Editing a nanobody against a Gillisia Activator of Hsp90 ATPase-like protein

The starting design is a 126-residue nanobody that sits against an acidic helical stretch, and the neighbouring loops, of an Activator of Hsp90 ATPase-like protein from Gillisia. All structures and outcomes here are computed by a structural model, so the effects are plausible but untested.

Target sequence: MKVLKFSTEINATREKVWEVLWDEESYKKWIKPFSNGDLKTISDWKEGASITFMDSKGNGMQSKINKMSPPETMVFQHLKEIKNGEVQPSTPETKKWEGALESYNLTEKNAITSLLVKMDTSKEHEDFFNESFPKALKIVKDLAEEN

Starting nanobody: QVQLQESGGGLVQAGGSLRLSCAASERTSSIRAMGWFRQGPGKEREFAAAIYQSRNFTYYADSVKGRFTISRDNDKNTVYLQMNSLKPDDTAVYYCAARVSKEPGDPLDPSVYDYWGQGTQVTVSS

Here is the predicted structure of the unmutated complex.
Amino acid sequence: MKVLKFSTEINATREKVWEVLWDEESYKKWIKPFSNGDLKTISDWKEGASITFMDSKGNGMQSKINKMSPPETMVFQHLKEIKNGEVQPSTPETKKWEGALESYNLTEKNAITSLLVKMDTSKEHEDFFNESFPKALKIVKDLAEEN
Amino acid sequence: QVQLQESGGGLVQAGGSLRLSCAASERTSSIRAMGWFRQGPGKEREFAAAIYQSRNFTYYADSVKGRFTISRDNDKNTVYLQMNSLKPDDTAVYYCAARVSKEPGDPLDPSVYDYWGQGTQVTVSS
């Protein structure tokens, strides 16, 4: 797997950016480039807890919240594919990305928040994330900079 | 309308502990976050701690981090502030606040909170 990196500078506090990222209302807005807003989450939202990302067709990902330190760091570890509401067994294809990390790191300096996203990505998904993440981060920035 | 009832304030010696409670009159998912602010003698009201009801996110002011713990009762609209290793500088009126707005906002900013309690006095003697 390869690590993709995406970053943006946001004129808002880390705490406001954290809320935009993870609060349900703003989350569904900024994830649109990945799923047209059709993705929901099922989780207790605690470090170590499972988190399921799933669309209305029952397709998605079973993952783990590997680290959660508001307002600094969120790390997901992606574990299994879900098809039609069912967690799928490992295959040679899924083993290429099983255990992939997706991290969001916020640092604040001079009232500006730097958001750094790192995504472990297989080669076949690089183009999708290289197109989608910049669009998503622009939405995060716009929402966080609104009054 | 949300009404907030604080309890648990009082007098304690430096190094001691107190636990504050705040009960919200509405048992509703409309409360997105609850927080504690404090106002010391001759000082401005300042942020102490906050917790999100649905996401379990917690935030702390630097001055209380590691000594204070905010938590909630999952079956009740009640938030607690466990205050350990208290110092004379922690002397203040502690206010509970609740936020119901769906607009993004800084949980450390008092202006994003819609409802406030009457406050409870905490006095830390040396």

Numbering runs sequentially along each chain, without an antibody scheme. The nanobody's CDR1 reaches target E19 and D23, its CDR2 lies against target W18, W22 and W45, and its CDR3 runs along target T13, E15, E19 and V20. Each step edits the nanobody and is compared with the reference, the best design so far.

What happens with Y59H and R99K, when Y59 in CDR2 packs on target E15, W18, P70 and P71, and R99 in CDR3 forms a salt bridge with target E19? Predicted binding is about unchanged, so the reference stays. H59 trades the prolines for a hydrogen bond to E19, while K99 makes no steady contact and three other polar links to E19 disappear. The contacts do not explain why this costs so little.

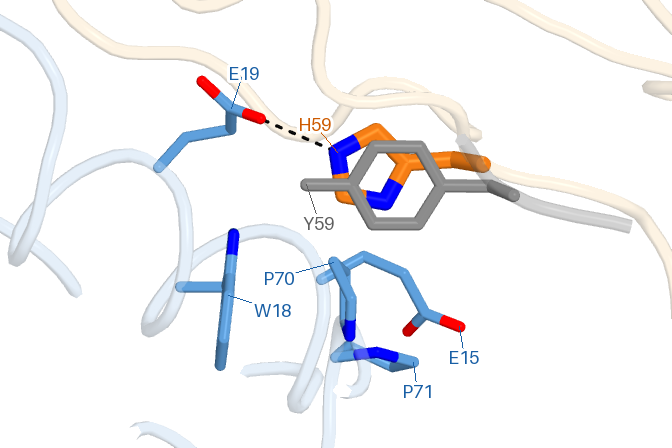
Y59H near target E15, W18, E19, P70 and P71, with the old side chain gray, the new one orange and target residues blue. Here and below, any dashes link polar atoms that lie close in one sampled model; only those that persist from model to model count as bonds in the text.

How do F57L and P107L fare, given that F57 in CDR2 rests on target W18, W22, W45 and M68, and P107 in CDR3 on target E15? The predicted loss is large, and the model cannot place the variant reliably. Leucine may fill the aromatic patch poorly, or CDR3 may need proline's rigidity; the pair cannot separate these.

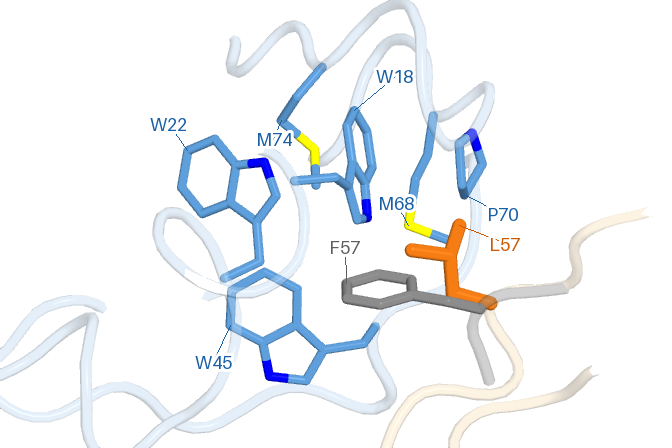
F57L, laid onto the earlier design's pose, among target W18, W22, W45 and M68.

What does P104A do, where the CDR3 proline lies against target V20? It is predicted to be harmless but brings no gain. A104 only grazes target K16, E19 and V20, suggesting that the proline's packing contributes little here.

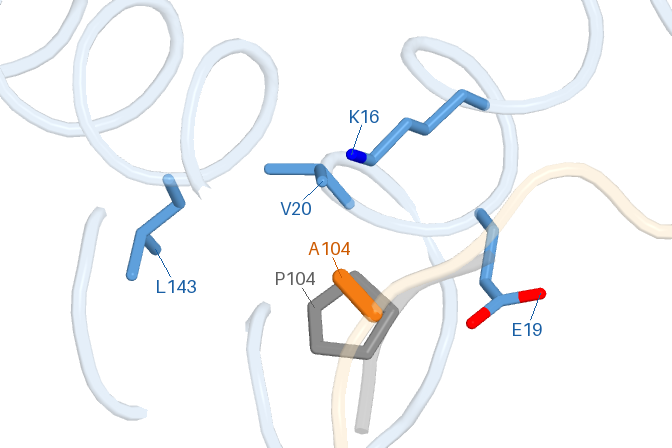
P104A beside target K16, E19 and V20.

What follows from R32L, which replaces the CDR1 arginine bridging target E19 and D23? Predicted affinity decreases, and the binding position becomes uncertain. Leucine cannot pair with either acid, which probably accounts for the loss.

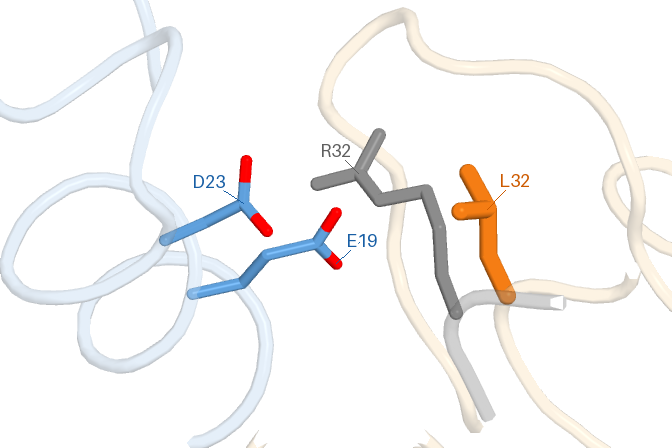
R32L beside target E19 and D23.

What about N56E with D106Q? N56 in CDR2 has no steady contact, while D106 in CDR3 hydrogen-bonds to target T13 and sits near the like charge of target E15. The pair is predicted to be harmful and yields no dependable pose. Adding an acid against an acidic target could be responsible, as could disturbing the T13 bond.

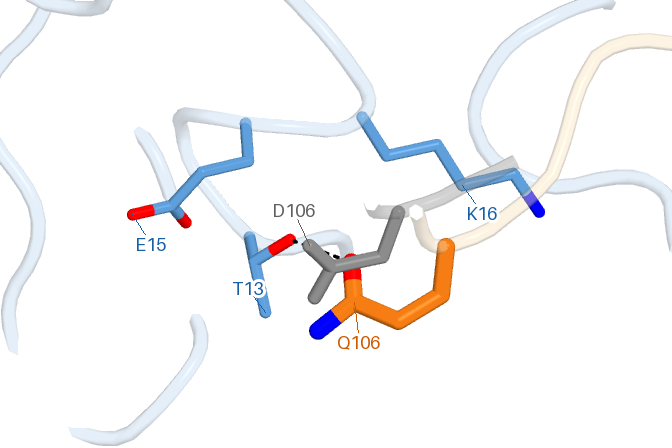
D106Q near target T13, E15 and K16.

How does N56Q fare at that same unengaged CDR2 position? Predicted binding stays about level. The longer amide packs on target K46, apparently too minor a contact to matter, and the edit is not kept.

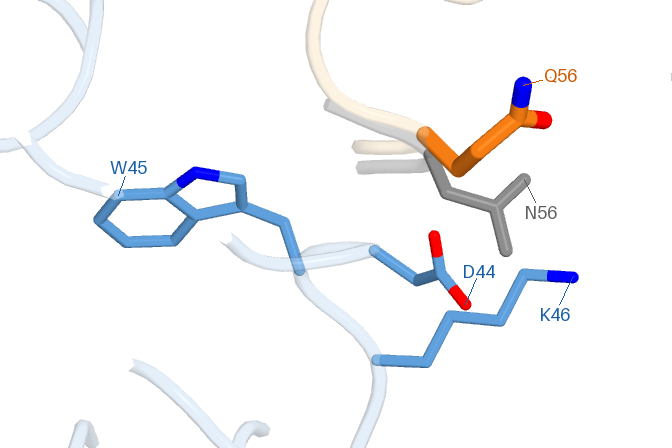
N56Q near target D44, W45 and K46.

What comes of F57L with G105P, when F57 covers the target's tryptophan patch and the backbone of G105 in CDR3 hydrogen-bonds to target E19? Predicted affinity decreases sharply, with no trustworthy pose. Proline lacks the backbone NH that such a bond needs. F57L is also common to both large losses so far, though neither isolates it.

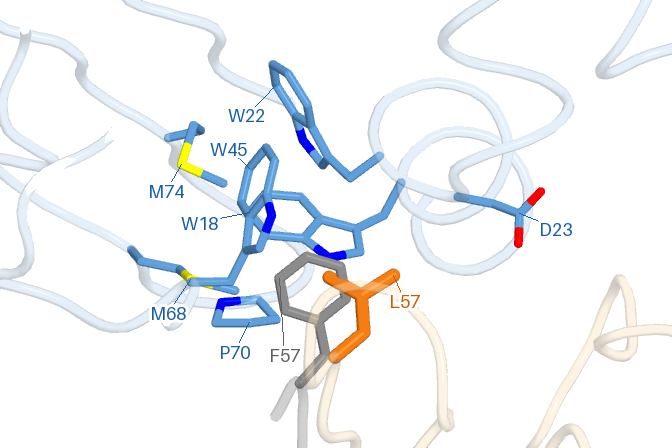
F57L near target W18, W22, W45 and M68.

What is the effect of D106E, which lengthens the acid bonded to target T13? Predicted binding is reduced, and the model settles on no clear placement. Both longer replacements tried here appear in poorer designs, suggesting that aspartate's short reach suits T13 and that keeping the charge is not enough.

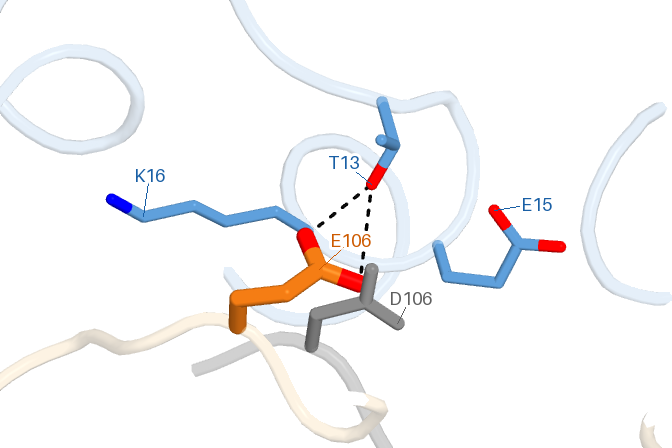
D106E near target T13, E15 and K16.

What does G105A do to the glycine whose backbone bonds to target E19? It is predicted to be helpful, and this variant becomes the reference. A105 keeps the bond, and neighbouring P104 now packs on E19. Alanine may steady the loop while, unlike proline, retaining its NH.

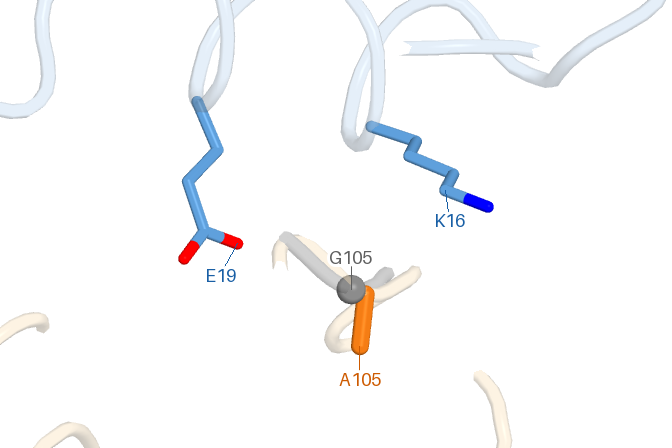
G105A beside target K16 and E19.

How does R32K fare, replacing the arginine that pairs with target E19 and D23? Predicted affinity increases, and K32 joins A105 in the reference. Lysine bridges only D23, and the nanobody's N56 now packs on target K46. Together with the leucine result, this suggests that positive charge matters here, although the contacts do not show why lysine beats arginine.

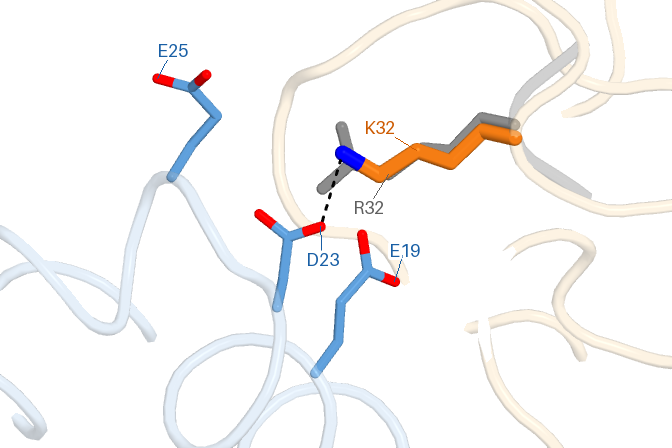
R32K near target E19, D23 and E25.

What about Y52R with Q53S in CDR2? In the reference, Y52 packs on target E19 and D23 and hydrogen-bonds to D23, while Q53 has no steady partner. The result is a predicted gain, and both edits are carried forward. R52 forms salt bridges with target E19, D23 and E24, and the nanobody's S54 and R55 gain polar links to E24. S53 makes no steady contact, so charge pairing is the likely reason, though this step cannot divide the credit.

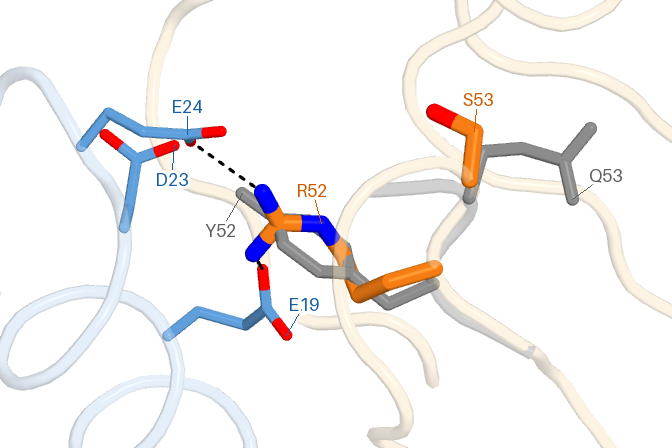
Y52R and Q53S near target E19, D23 and E24.

What happens with E103K and P107V in CDR3, where E103 has no steady contact and P107 packs on target E15? The pair is predicted to be harmful. K103 hydrogen-bonds to the backbone of target N147, but V107 loses E15. Some new hydrogen bonds form, while the nanobody's R52 gives up its bridges to D23 and E24, hinting at a shifted interface.

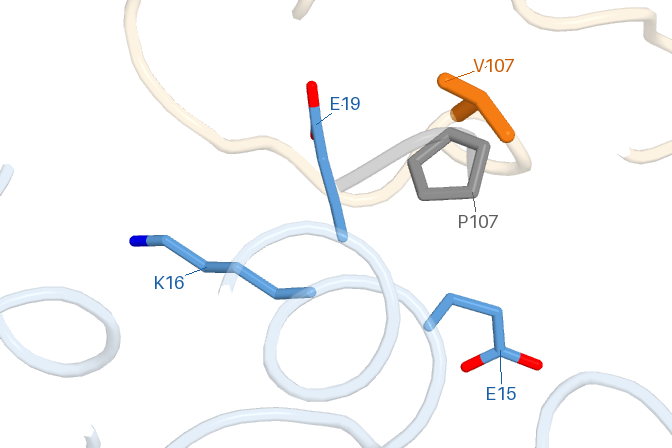
P107V near target E15, K16 and E19.

What does R52Y do, returning tyrosine in place of the arginine that bridges target E19, D23 and E24? Predicted binding is reduced. Y52 holds only E19, and the nanobody's S54 and R55 lose their polar links to E24. Since S53 is still present, this isolates the arginine's contribution, probably its charge amid three acids.

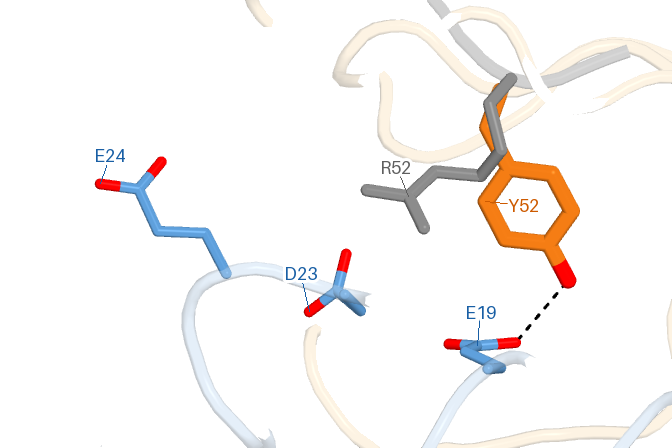
R52Y near target E19, D23 and E24.

How does P107V fare alone, replacing the proline that rests on target E15? There is a large predicted loss. V107 makes no steady contact, and the nanobody's R52 again loses D23 and E24. Proline probably shapes CDR3 so that the whole interface seats properly. The milder loss alongside E103K suggests that the lysine partly compensated.

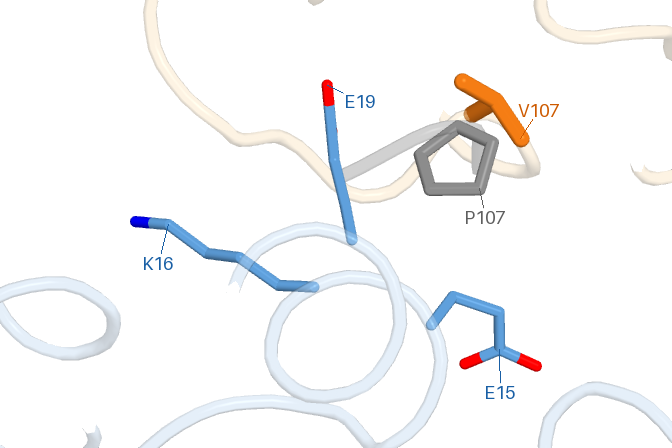
P107V beside target E15, K16 and E19.

What does T28L change at a CDR1 position with no steady target contact? Predicted binding is essentially unchanged, so the reference stands. L28 makes no contact either, and probably lies too far away to matter.

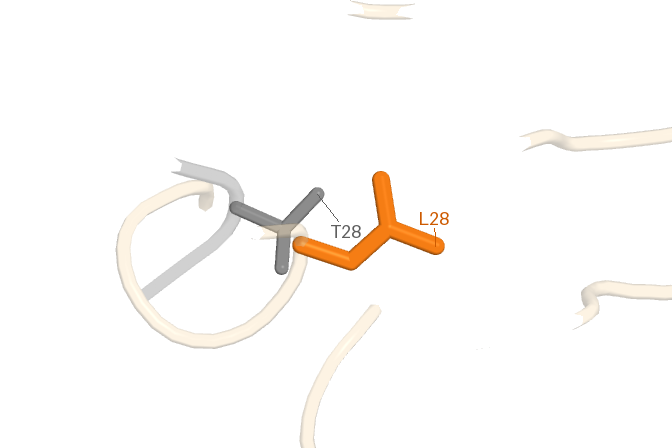
T28L, with no target residue close enough to draw.

What about S101G with E103K, at two CDR3 positions that lack steady partners? The pair is predicted to be harmless, without a gain, and is not kept. G101 stays clear and K103 just brushes target N147. Added positive charge seems to do little without an acid to pair with.

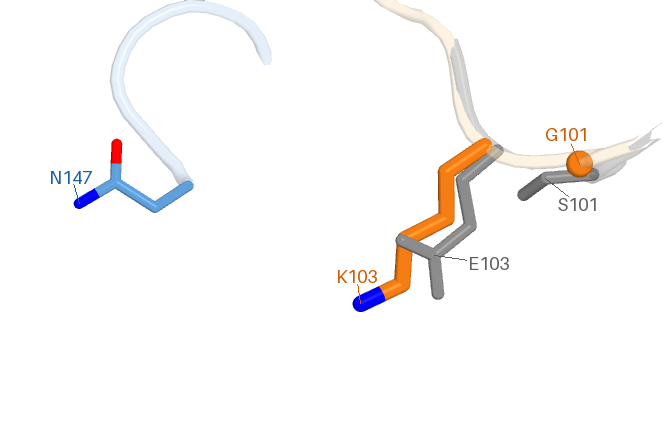
E103K and S101G, with target N147.

What comes of P110E and S111R, further along CDR3, where neither old residue steadily touches the target? Predicted affinity holds about level, and the reference stays. Neither new side chain finds a target partner, which likely explains the indifference.

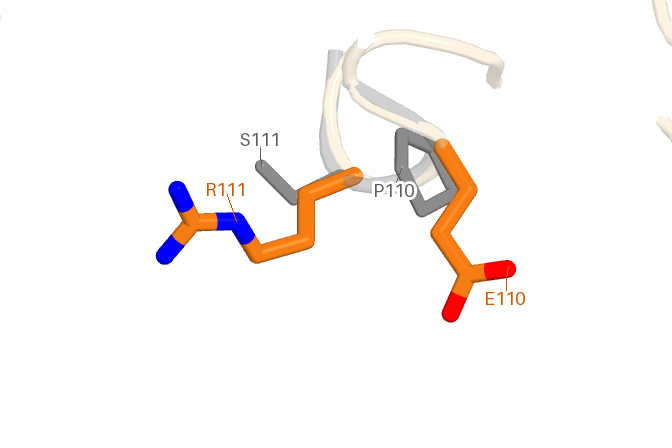
P110E and S111R, with no target residue close enough to draw.

The best design overall carries R32K, Y52R, Q53S and G105A. Its predicted binding is much improved over the start, and its interface is modelled with confidence.

Final nanobody: QVQLQESGGGLVQAGGSLRLSCAASERTSSIKAMGWFRQGPGKEREFAAAIRSSRNFTYYADSVKGRFTISRDNDKNTVYLQMNSLKPDDTAVYYCAARVSKEPADPLDPSVYDYWGQGTQVTVSS

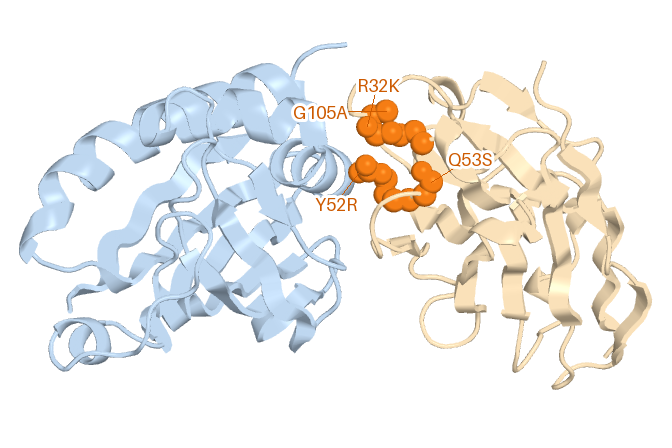
The final complex, with the target pale blue, the nanobody pale orange and side chains that differ from the start as orange spheres.

The predictions favor positive side chains facing the target's acidic E19, D23 and E24. The nanobody's R52 bridges all three, supported by R55 and S54 at E24 and by R99 at E19. Position 32 does best with lysine and poorly with leucine, although K32 is not among the final steady contacts.

The predictions also favor keeping aromatic F57 on target W18, W22, W45 and M68, with the caveat that it was never edited alone. Beside it, Y59 packs on target E15 and W18. In CDR3 they favor a small alanine at 105, a short aspartate at 106 for target T13, and proline at 107 against target E15.

They argue against uncharged residues at 32 or 52, longer side chains at 106 and replacing P107, and less firmly against proline at 105 or an acid at 56. Edits at positions away from the target, such as 28, 110 and 111, are expected to change little.